# Designing a minibinder for dihydroneopterin aldolase

The target is dihydroneopterin aldolase from Nitrosophilus, an enzyme of folate biosynthesis. The site comprises a strand running from S to S near its C-terminus, together with neighboring loops and a helix.

Target sequence: MKILINDLSFNAIIGVLERERVSPQRVIMDIEIEYDFKENYIDYAEVAKMVKKHIIEEKFKLIETALQSLAEKLKTEYPQIKNLKLTLKKPDILPDCSVGITFIKSYKNF

Starting binder, 64 residues: SKELFITITEEDDDDDDDDDDDDDDDGKRIIVKLNTPDGEEKTFNNKKAAFAYVRRVLRALRLA

The two are predicted to dock like this:
């Protein structure tokens, strides 16, 4: 079973620049979750809500830290997850370029 | 417009036949790839080293 959440857009405080620490910026996330559907269904609406809440509340400095923290949180909440792909983009950070990090993690659940 | 990405892939390292050569090895295989046409790829055996490299690349991109 695979969940795809694309173009999840919201404003958050994220980054190390002084302006970034005091003003929210637009972020765009893509989330891909592959899991074993043996017992428990993963609700994509709850995933989207949890991801947005976590990023907004924690006010991370580094994108890679934010994505690692999300991966840990998602795996803890949904132990059936086999593969995660998390992307966070800052589309407005540079005048001519969008910058992002993709974090990919596989779990051996056997 | 252009998109500049860094991809971080973290794999659990199942191979336990020899992993004692480096005190910084935390038992993980971490691949960091830049999505450029010439795409540099670096492999790390610990998260600390991999994330330090990512920070260096991001800083360089923000200075360009």
């Amino acid at each position: 079973m695979k969940i795809l959440i694309n173009d999840l857009s919201f404003n958050a405080i994220i980054g190390v620049l002084e302006r970034e620490r005091v003003s929210p910026q637009r972020v765009i996330m893509d989330i891909e979750i592959e899991y074993d559907f043996k017992e428990n269904y993963i609700d994509y609406a709850e995933v989207a809500k949890m991801v947005k809440k976590h990023i907004i509340e924690e006010k991370f400095k580094l994108i890679e830290t934010a994505l690692q923290s999300l991966a840990e949180k998602l795996k803890t909440e949904y132990p059936q997850i086999k593969n995660l792909k998390l992307t966070l983009k800052k589309p407005d950070i540079l005048p001519d370029c969008s910058v992002g990090i993709t974090f990919i993690k596989s779990y051996k659940n056997f | 417009s252009k998109e500049l990405f860094i991809t971080i892939t973290e794999e659990d390292d199942d191979d336990d036949d020899d992993d004692d050569d480096d005190d910084d090895d935390d038992g993980k295989r971490i691949i960091v790839k830049l999505n450029t046409p010439d795409g540099e790829e670096k492999t790390f055996n610990n998260k600390k080293a991999a994330f330090a490299y990512v920070r260096r690349v991001l800083r360089a991109l923000r200075l360009a």

All structures and binding outcomes here come from computation, not measurement. The binder's first strand pairs with target residues S98 to I104, while its helix lies against target L62, E64 and Q68. Each design mutates the working design, the best so far, and is compared with it.

## T9I/E10Q/K47L/R55N

How does the starting binder fare with T9I/E10Q in the strand and K47L/R55N in the helix?

Prediction: It is expected to bind about equally well, and the mutations are not kept. Q10 gives up the salt bridge to target K105 and packing on F103, but adds a backbone hydrogen bond to S106, which may compensate. I9 and N55 keep their predecessors' contacts, and L47 only grazes the target.

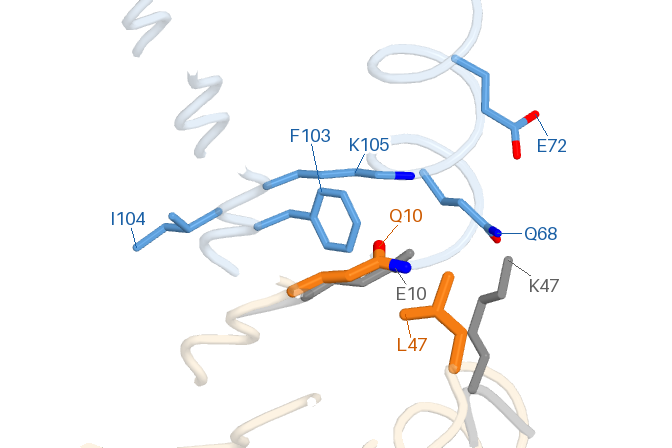
E10Q and K47L near target Q68, F103 and K105, with old side chains gray, new ones orange and target residues blue. Here and below, any dashes link polar atoms that lie close in one sampled model; the description keeps to bonds found in a majority of the models.

## F5Y/T7S/I8P/R55K

What follows from F5Y/T7S/I8P in the strand and R55K in the helix?

Prediction: The design is strongly disfavored by the calculation and has no reliable pose. The original I8 packs against target I101 and F103 and hydrogen-bonds through its backbone to T102 and I104. Proline lacks the amide hydrogen needed for full pairing, making it the likeliest cause among the four.

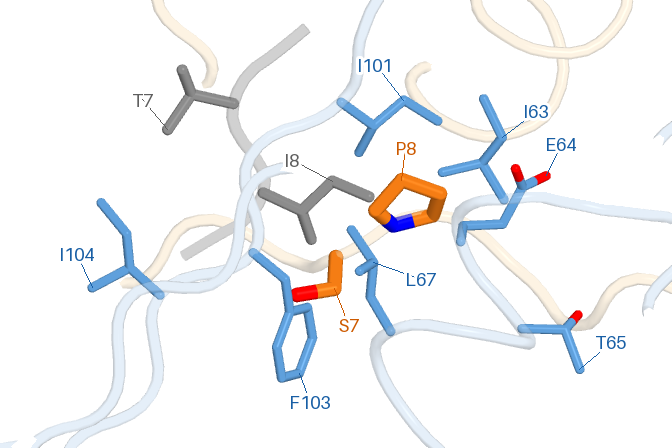
I8P and T7S laid onto the earlier pose, near target I101, F103 and I104.

## L4H/I8D/T9N/R62T

What about L4H/I8D/T9N in the strand, with R62T in the tail?

Prediction: This is a far poorer predicted binder, with no dependable placement. D8 would put a charge against hydrophobic target I101 and F103, and T62 cannot form R62's salt bridge to target E20. The individual effects cannot be separated.

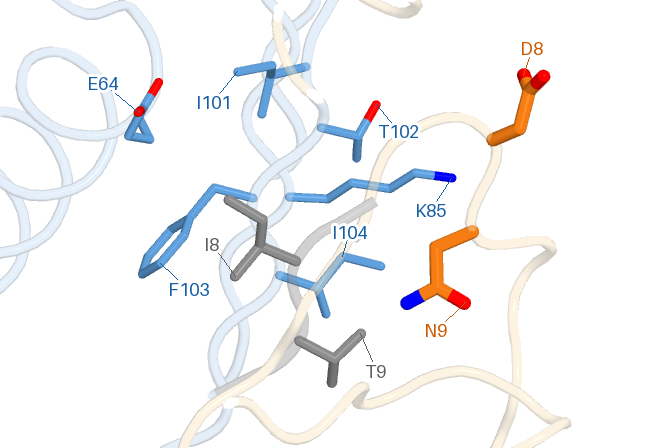
I8D and T9N laid onto the earlier pose, near target E64, I101, F103 and I104.

## I8S

What does I8S do by itself?

Prediction: The mutation is computed to be highly unfavorable, and the pose becomes uncertain. Serine can still make backbone hydrogen bonds, so the loss probably reflects isoleucine's hydrophobic packing on target I101 and F103, and perhaps its preference for strands.

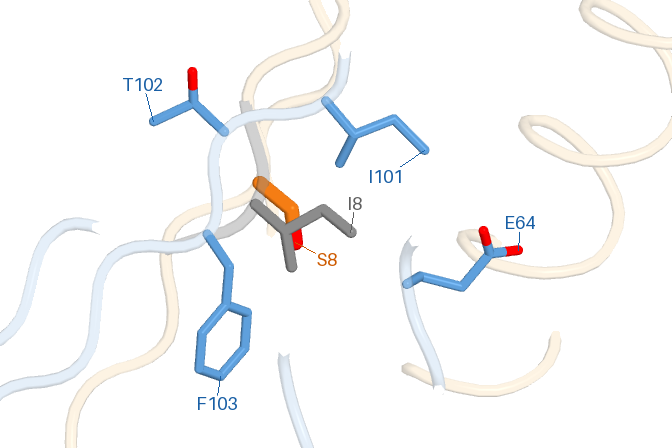
I8S near target I101, T102 and F103.

## I8S/T9V/K47H/L58I

What if I8S is joined by T9V and the helix mutations K47H/L58I?

Prediction: The design is expected to be a much weaker binder, without a trustworthy pose. V9 could plausibly replace T9 against target I104, and K47 and L58 make only faint contacts beforehand. I8S is enough to account for the result.

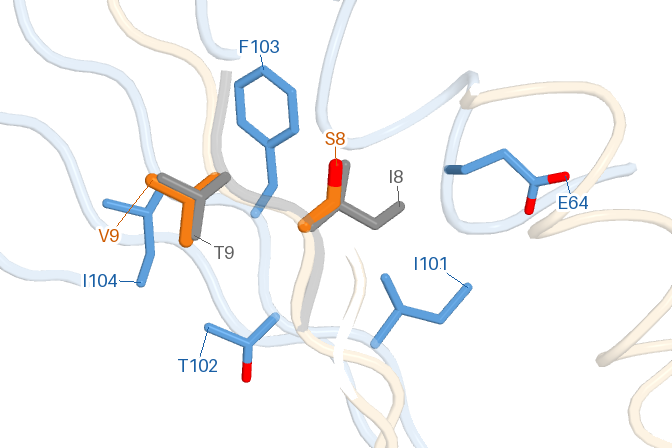
I8S and T9V near target I101, F103 and I104.

## I8F/E10M/K28D/K47R

How do the strand mutations I8F/E10M fare with K28D in a loop and K47R in the helix?

Prediction: The calculation disfavors them and finds no convincing pose. D28 would relieve K28's repulsion with target K105, but M10 forfeits the salt bridge to that lysine. F8 is hydrophobic, yet its ring may fit poorly in isoleucine's place.

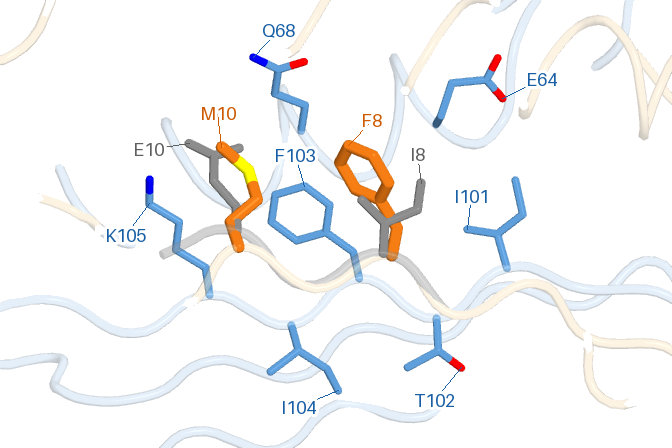
I8F and E10M near target I101, F103 and K105.

## L63V

What is the effect of L63V, near the binder's C-terminus?

Prediction: This is a better predicted binder and becomes the working design. Neither leucine nor valine touches the target steadily here, so direct contacts do not explain the gain. Neighboring R62 no longer lies close to target K90, which may ease repulsion.

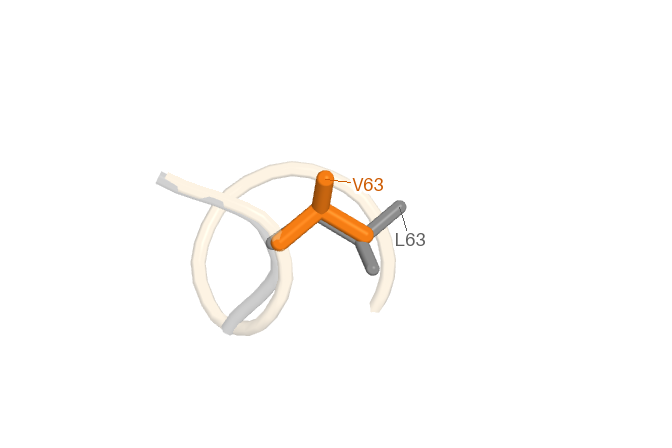
L63V, with no target residue close enough to be drawn.

## S1R/K2W/E10K/L58H

What happens with S1R/K2W at the N-terminus, E10K in the strand and L58H in the helix?

Prediction: The combination is computed to be very unfavorable, and no pose is reliable. K10 would turn the attraction to target K105 into repulsion, while H58 would bring a polar ring near target V99 and I101. Either could contribute.

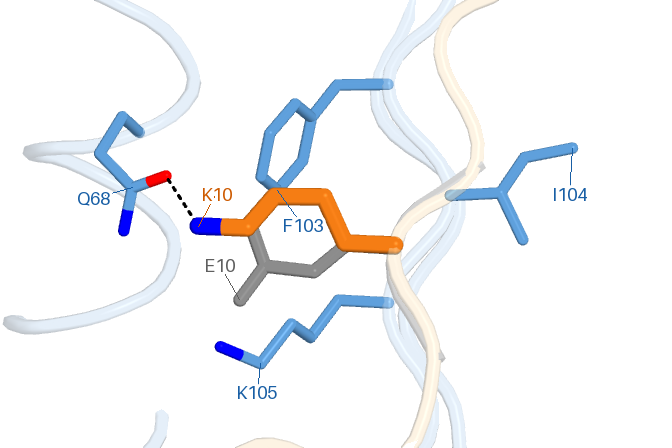
E10K near target Q68, F103 and K105.

## F5I/T9I/D12P/D13V

How does the binder respond to F5I/T9I in the strand and D12P/D13V in the following loop?

Prediction: It is expected to be a much stronger binder, and all four mutations enter the working design. I5 retains packing on target K89 and G100, and I9 on I104. P12 trades a salt bridge to target K105 for packing on K108, while V13 loses a hydrogen bond to K108. Strand-favoring isoleucines and a stiffer, less acidic loop may outweigh these losses, though no mutation can be credited alone.

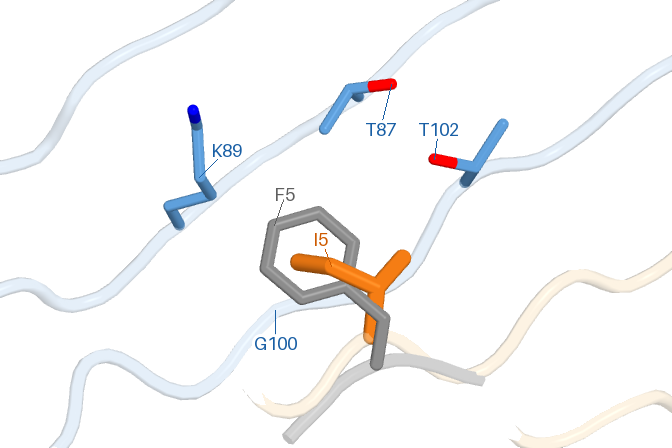
F5I near target T87, K89 and G100.

## L4W

What does the single strand mutation L4W do?

Prediction: It gives a poorer predicted binder. W4 keeps the backbone hydrogen bonds to target S98 and G100 and adds packing on V99. The contacts do not explain the decline, though the bulky ring may be awkward to accommodate.

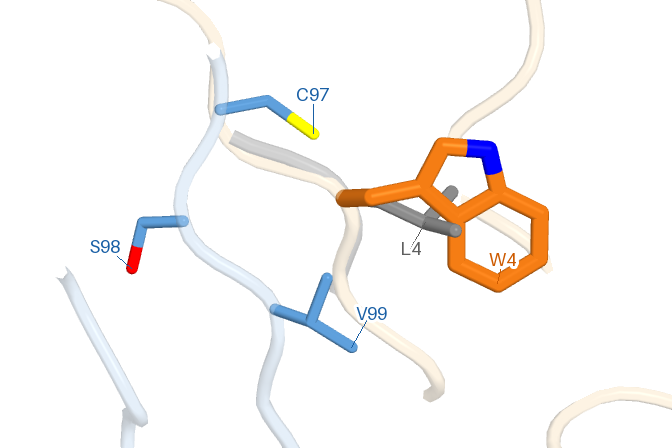
L4W near target C97, S98 and V99.

## L4M/E10R/P12D/A64I

How do L4M/E10R in the strand combine with P12D in the loop and A64I at the C-terminus?

Prediction: The design is disfavored by the calculation. M4 gains packing on target C97 and I64 on V16, but R10 replaces the salt bridge to target K105 with a like-charge encounter. D12 also loses proline's packing on target K108, and binder F51 loses its contact with target Q68. These costs apparently dominate.

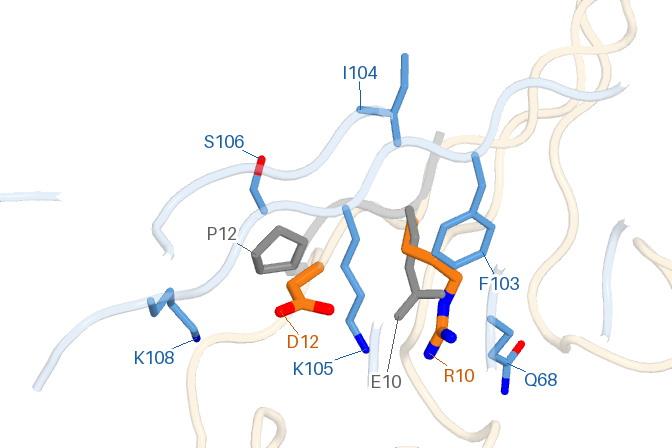
E10R and P12D near target F103, K105 and K108.

## K2N

What comes of K2N, at the start of the strand?

Prediction: The mutation is computed to be roughly neutral and is not kept. N2 adds packing on target C97 and preserves the hydrogen bond to S98, a backbone interaction that either residue can supply.

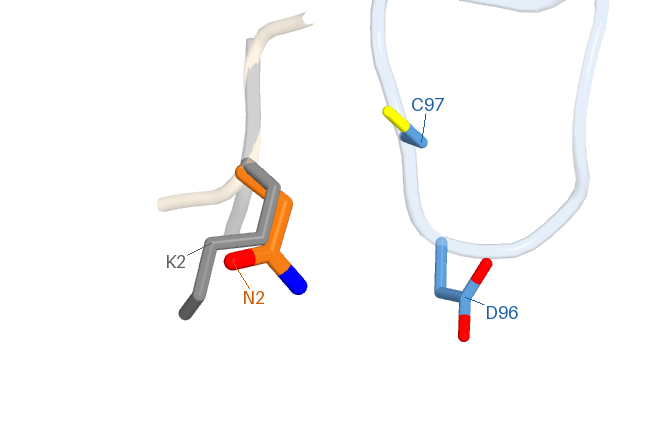
K2N near target D96 and C97.

## I5P/I9F/F51Y/A64G

What follows from I5P/I9F in the strand, F51Y in the helix and A64G at the C-terminus?

Prediction: A far weaker binder is expected, with no dependable pose. Proline probably distorts the strand where I5 rests on target K89 and G100. F9 adds bulk by target I104, and Y51 adds a hydroxyl where F51 meets target E64 and Q68, so the blame may be shared.

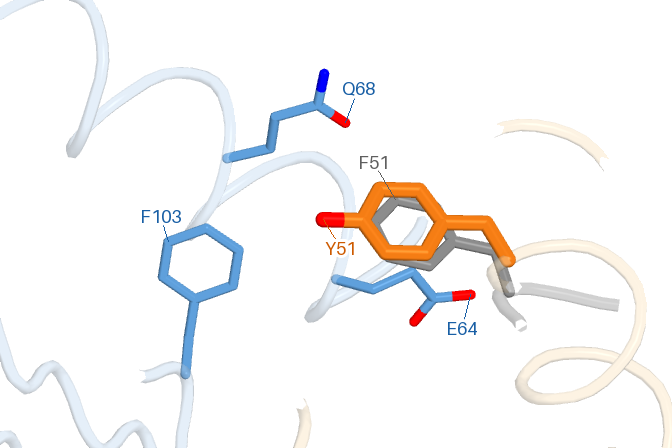
F51Y near target E64, Q68 and F103.

## K2R/T7H/L61I/R62Y

How do K2R/T7H in the strand fare with L61I/R62Y at the end of the helix?

Prediction: The calculation shows no clear preference, so the working design stands. Y62 packs on target I93 and V99, whereas R62 only brushes L17. H7 keeps threonine's contact with target T102 but loses I104, possibly offsetting that gain.

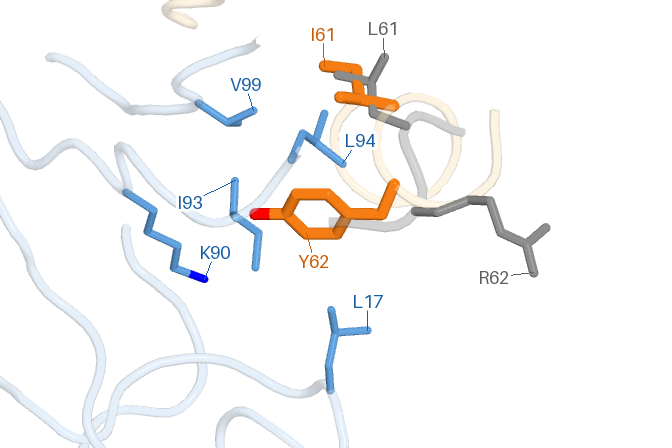
R62Y and L61I near target I93, L94 and V99.

## D14P

What does the loop mutation D14P do?

Prediction: Predicted binding is essentially unchanged, and the mutation is not kept. D14 has no steady contact and P14 just grazes target K108, suggesting a peripheral position.

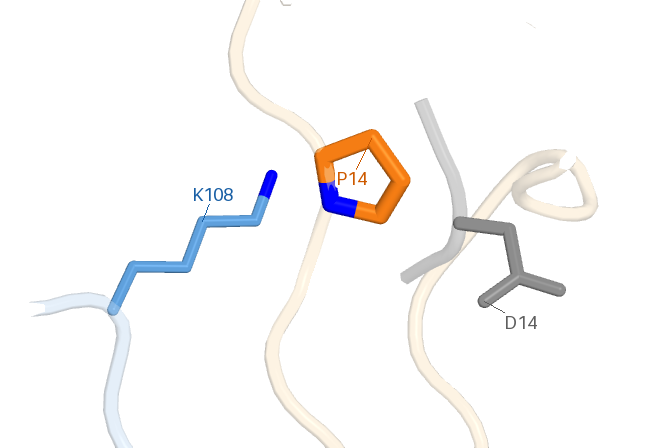
D14P near target K108, with the old binder laid onto the new pose.

## K2N/K47R/L58M/R62G

What if K2N is combined with K47R/L58M in the helix and R62G in the tail?

Prediction: The calculation favors this set, which becomes the working design. M58 packs on target V99, which leucine only skims, and R47 gains packing on target Q68 while remaining near the like-charged K105. G62, like R62, scarcely meets target L17. Since K2N is neutral alone, the longer helix side chains are plausible but unproven contributors.

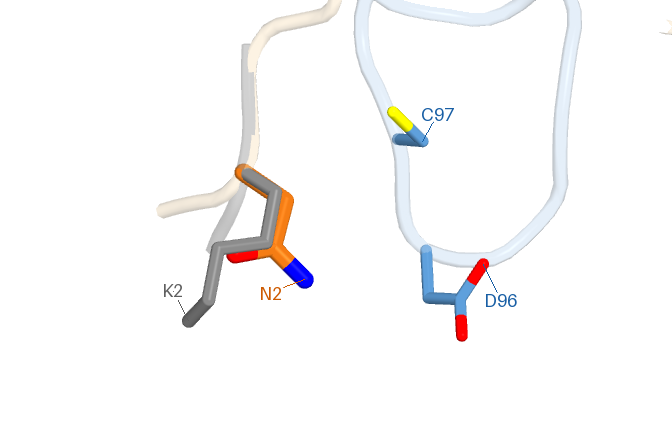
K2N near target D96 and C97.

## E10D/D14Q/D16Y/A64K

What is the effect of E10D in the strand, D14Q/D16Y in the loop and A64K at the C-terminus?

Prediction: The result is a poorer predicted binder. D10 retains glutamate's contacts, including the salt bridge to target K105, and K64 gains packing on target L17. Q14 and Y16 make no steady contact. Binder V54 loses its packing on target E64, but the contacts offer little other explanation.

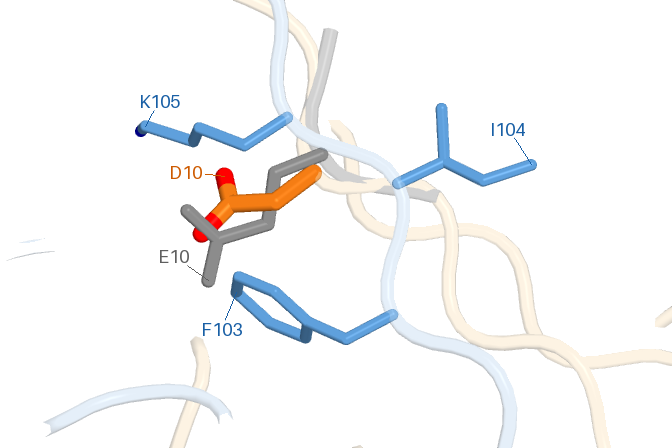
E10D near target F103, I104 and K105.

## L4Y/I5V/L61K/V63W

How do L4Y/I5V in the strand fare with L61K in the helix and V63W in the tail?

Prediction: They are computed to be unfavorable. In the working design V63 now nestles against target I93, L94 and V99, whereas W63 reaches only V99. K61 loses leucine's light contacts, V5 exchanges target K89 for I101, and Y4 keeps the old contacts. Poorer tail packing is a reasonable suspect.

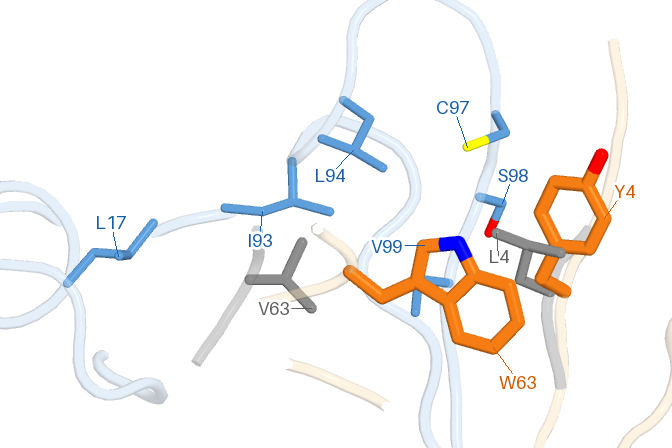
L4Y and V63W near target I93, L94, C97 and V99.

## What this target wants

The best design carries K2N/F5I/T9I/D12P/D13V/K47R/L58M/R62G/L63V. It is a far better predicted binder than the start, with a confidently modelled interface.

Final sequence: SNELIITIIEEPVDDDDDDDDDDDDDGKRIIVKLNTPDGEEKTFNNRKAAFAYVRRVMRALGVA

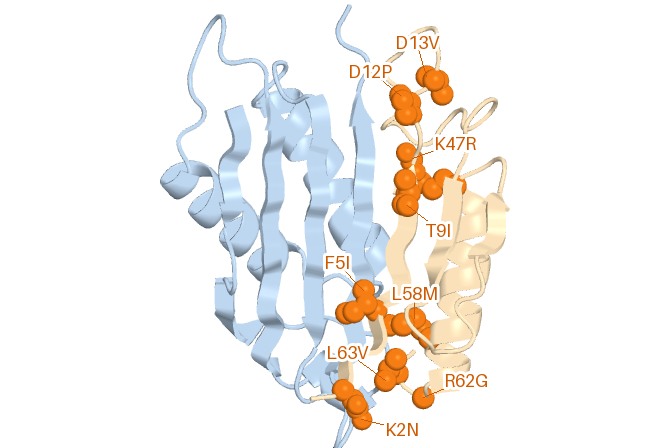
The final complex, with the target pale blue, the binder pale orange and side chains that differ from the start as orange spheres.

The predictions favor an unbroken binder strand, with positions 2, 4, 6, 8 and 10 hydrogen-bonded to the backbone of target S98 to I104. The clearest side-chain preference is isoleucine at 8, against target I101 and F103. Leucine suits position 4, and the best design has isoleucines at 5 and 9, followed by P12 against target S106 and K108. E10 complements target K105, although one design tolerates glutamine there.

Beyond the strand, the favored design uses largely hydrophobic packing: binder F51 and V54 on target E64, M58 on V99, and the compact V63 on I93, L94 and V99. Binder R47 and R55 rest against target Q68 and L62, respectively.

The calculations argue against serine at 8 and tryptophan at 4, each tested alone. Evidence from combined mutations also discourages proline within the strand, aspartate or phenylalanine at 8, positive charge at 10 and a bulky ring at 63.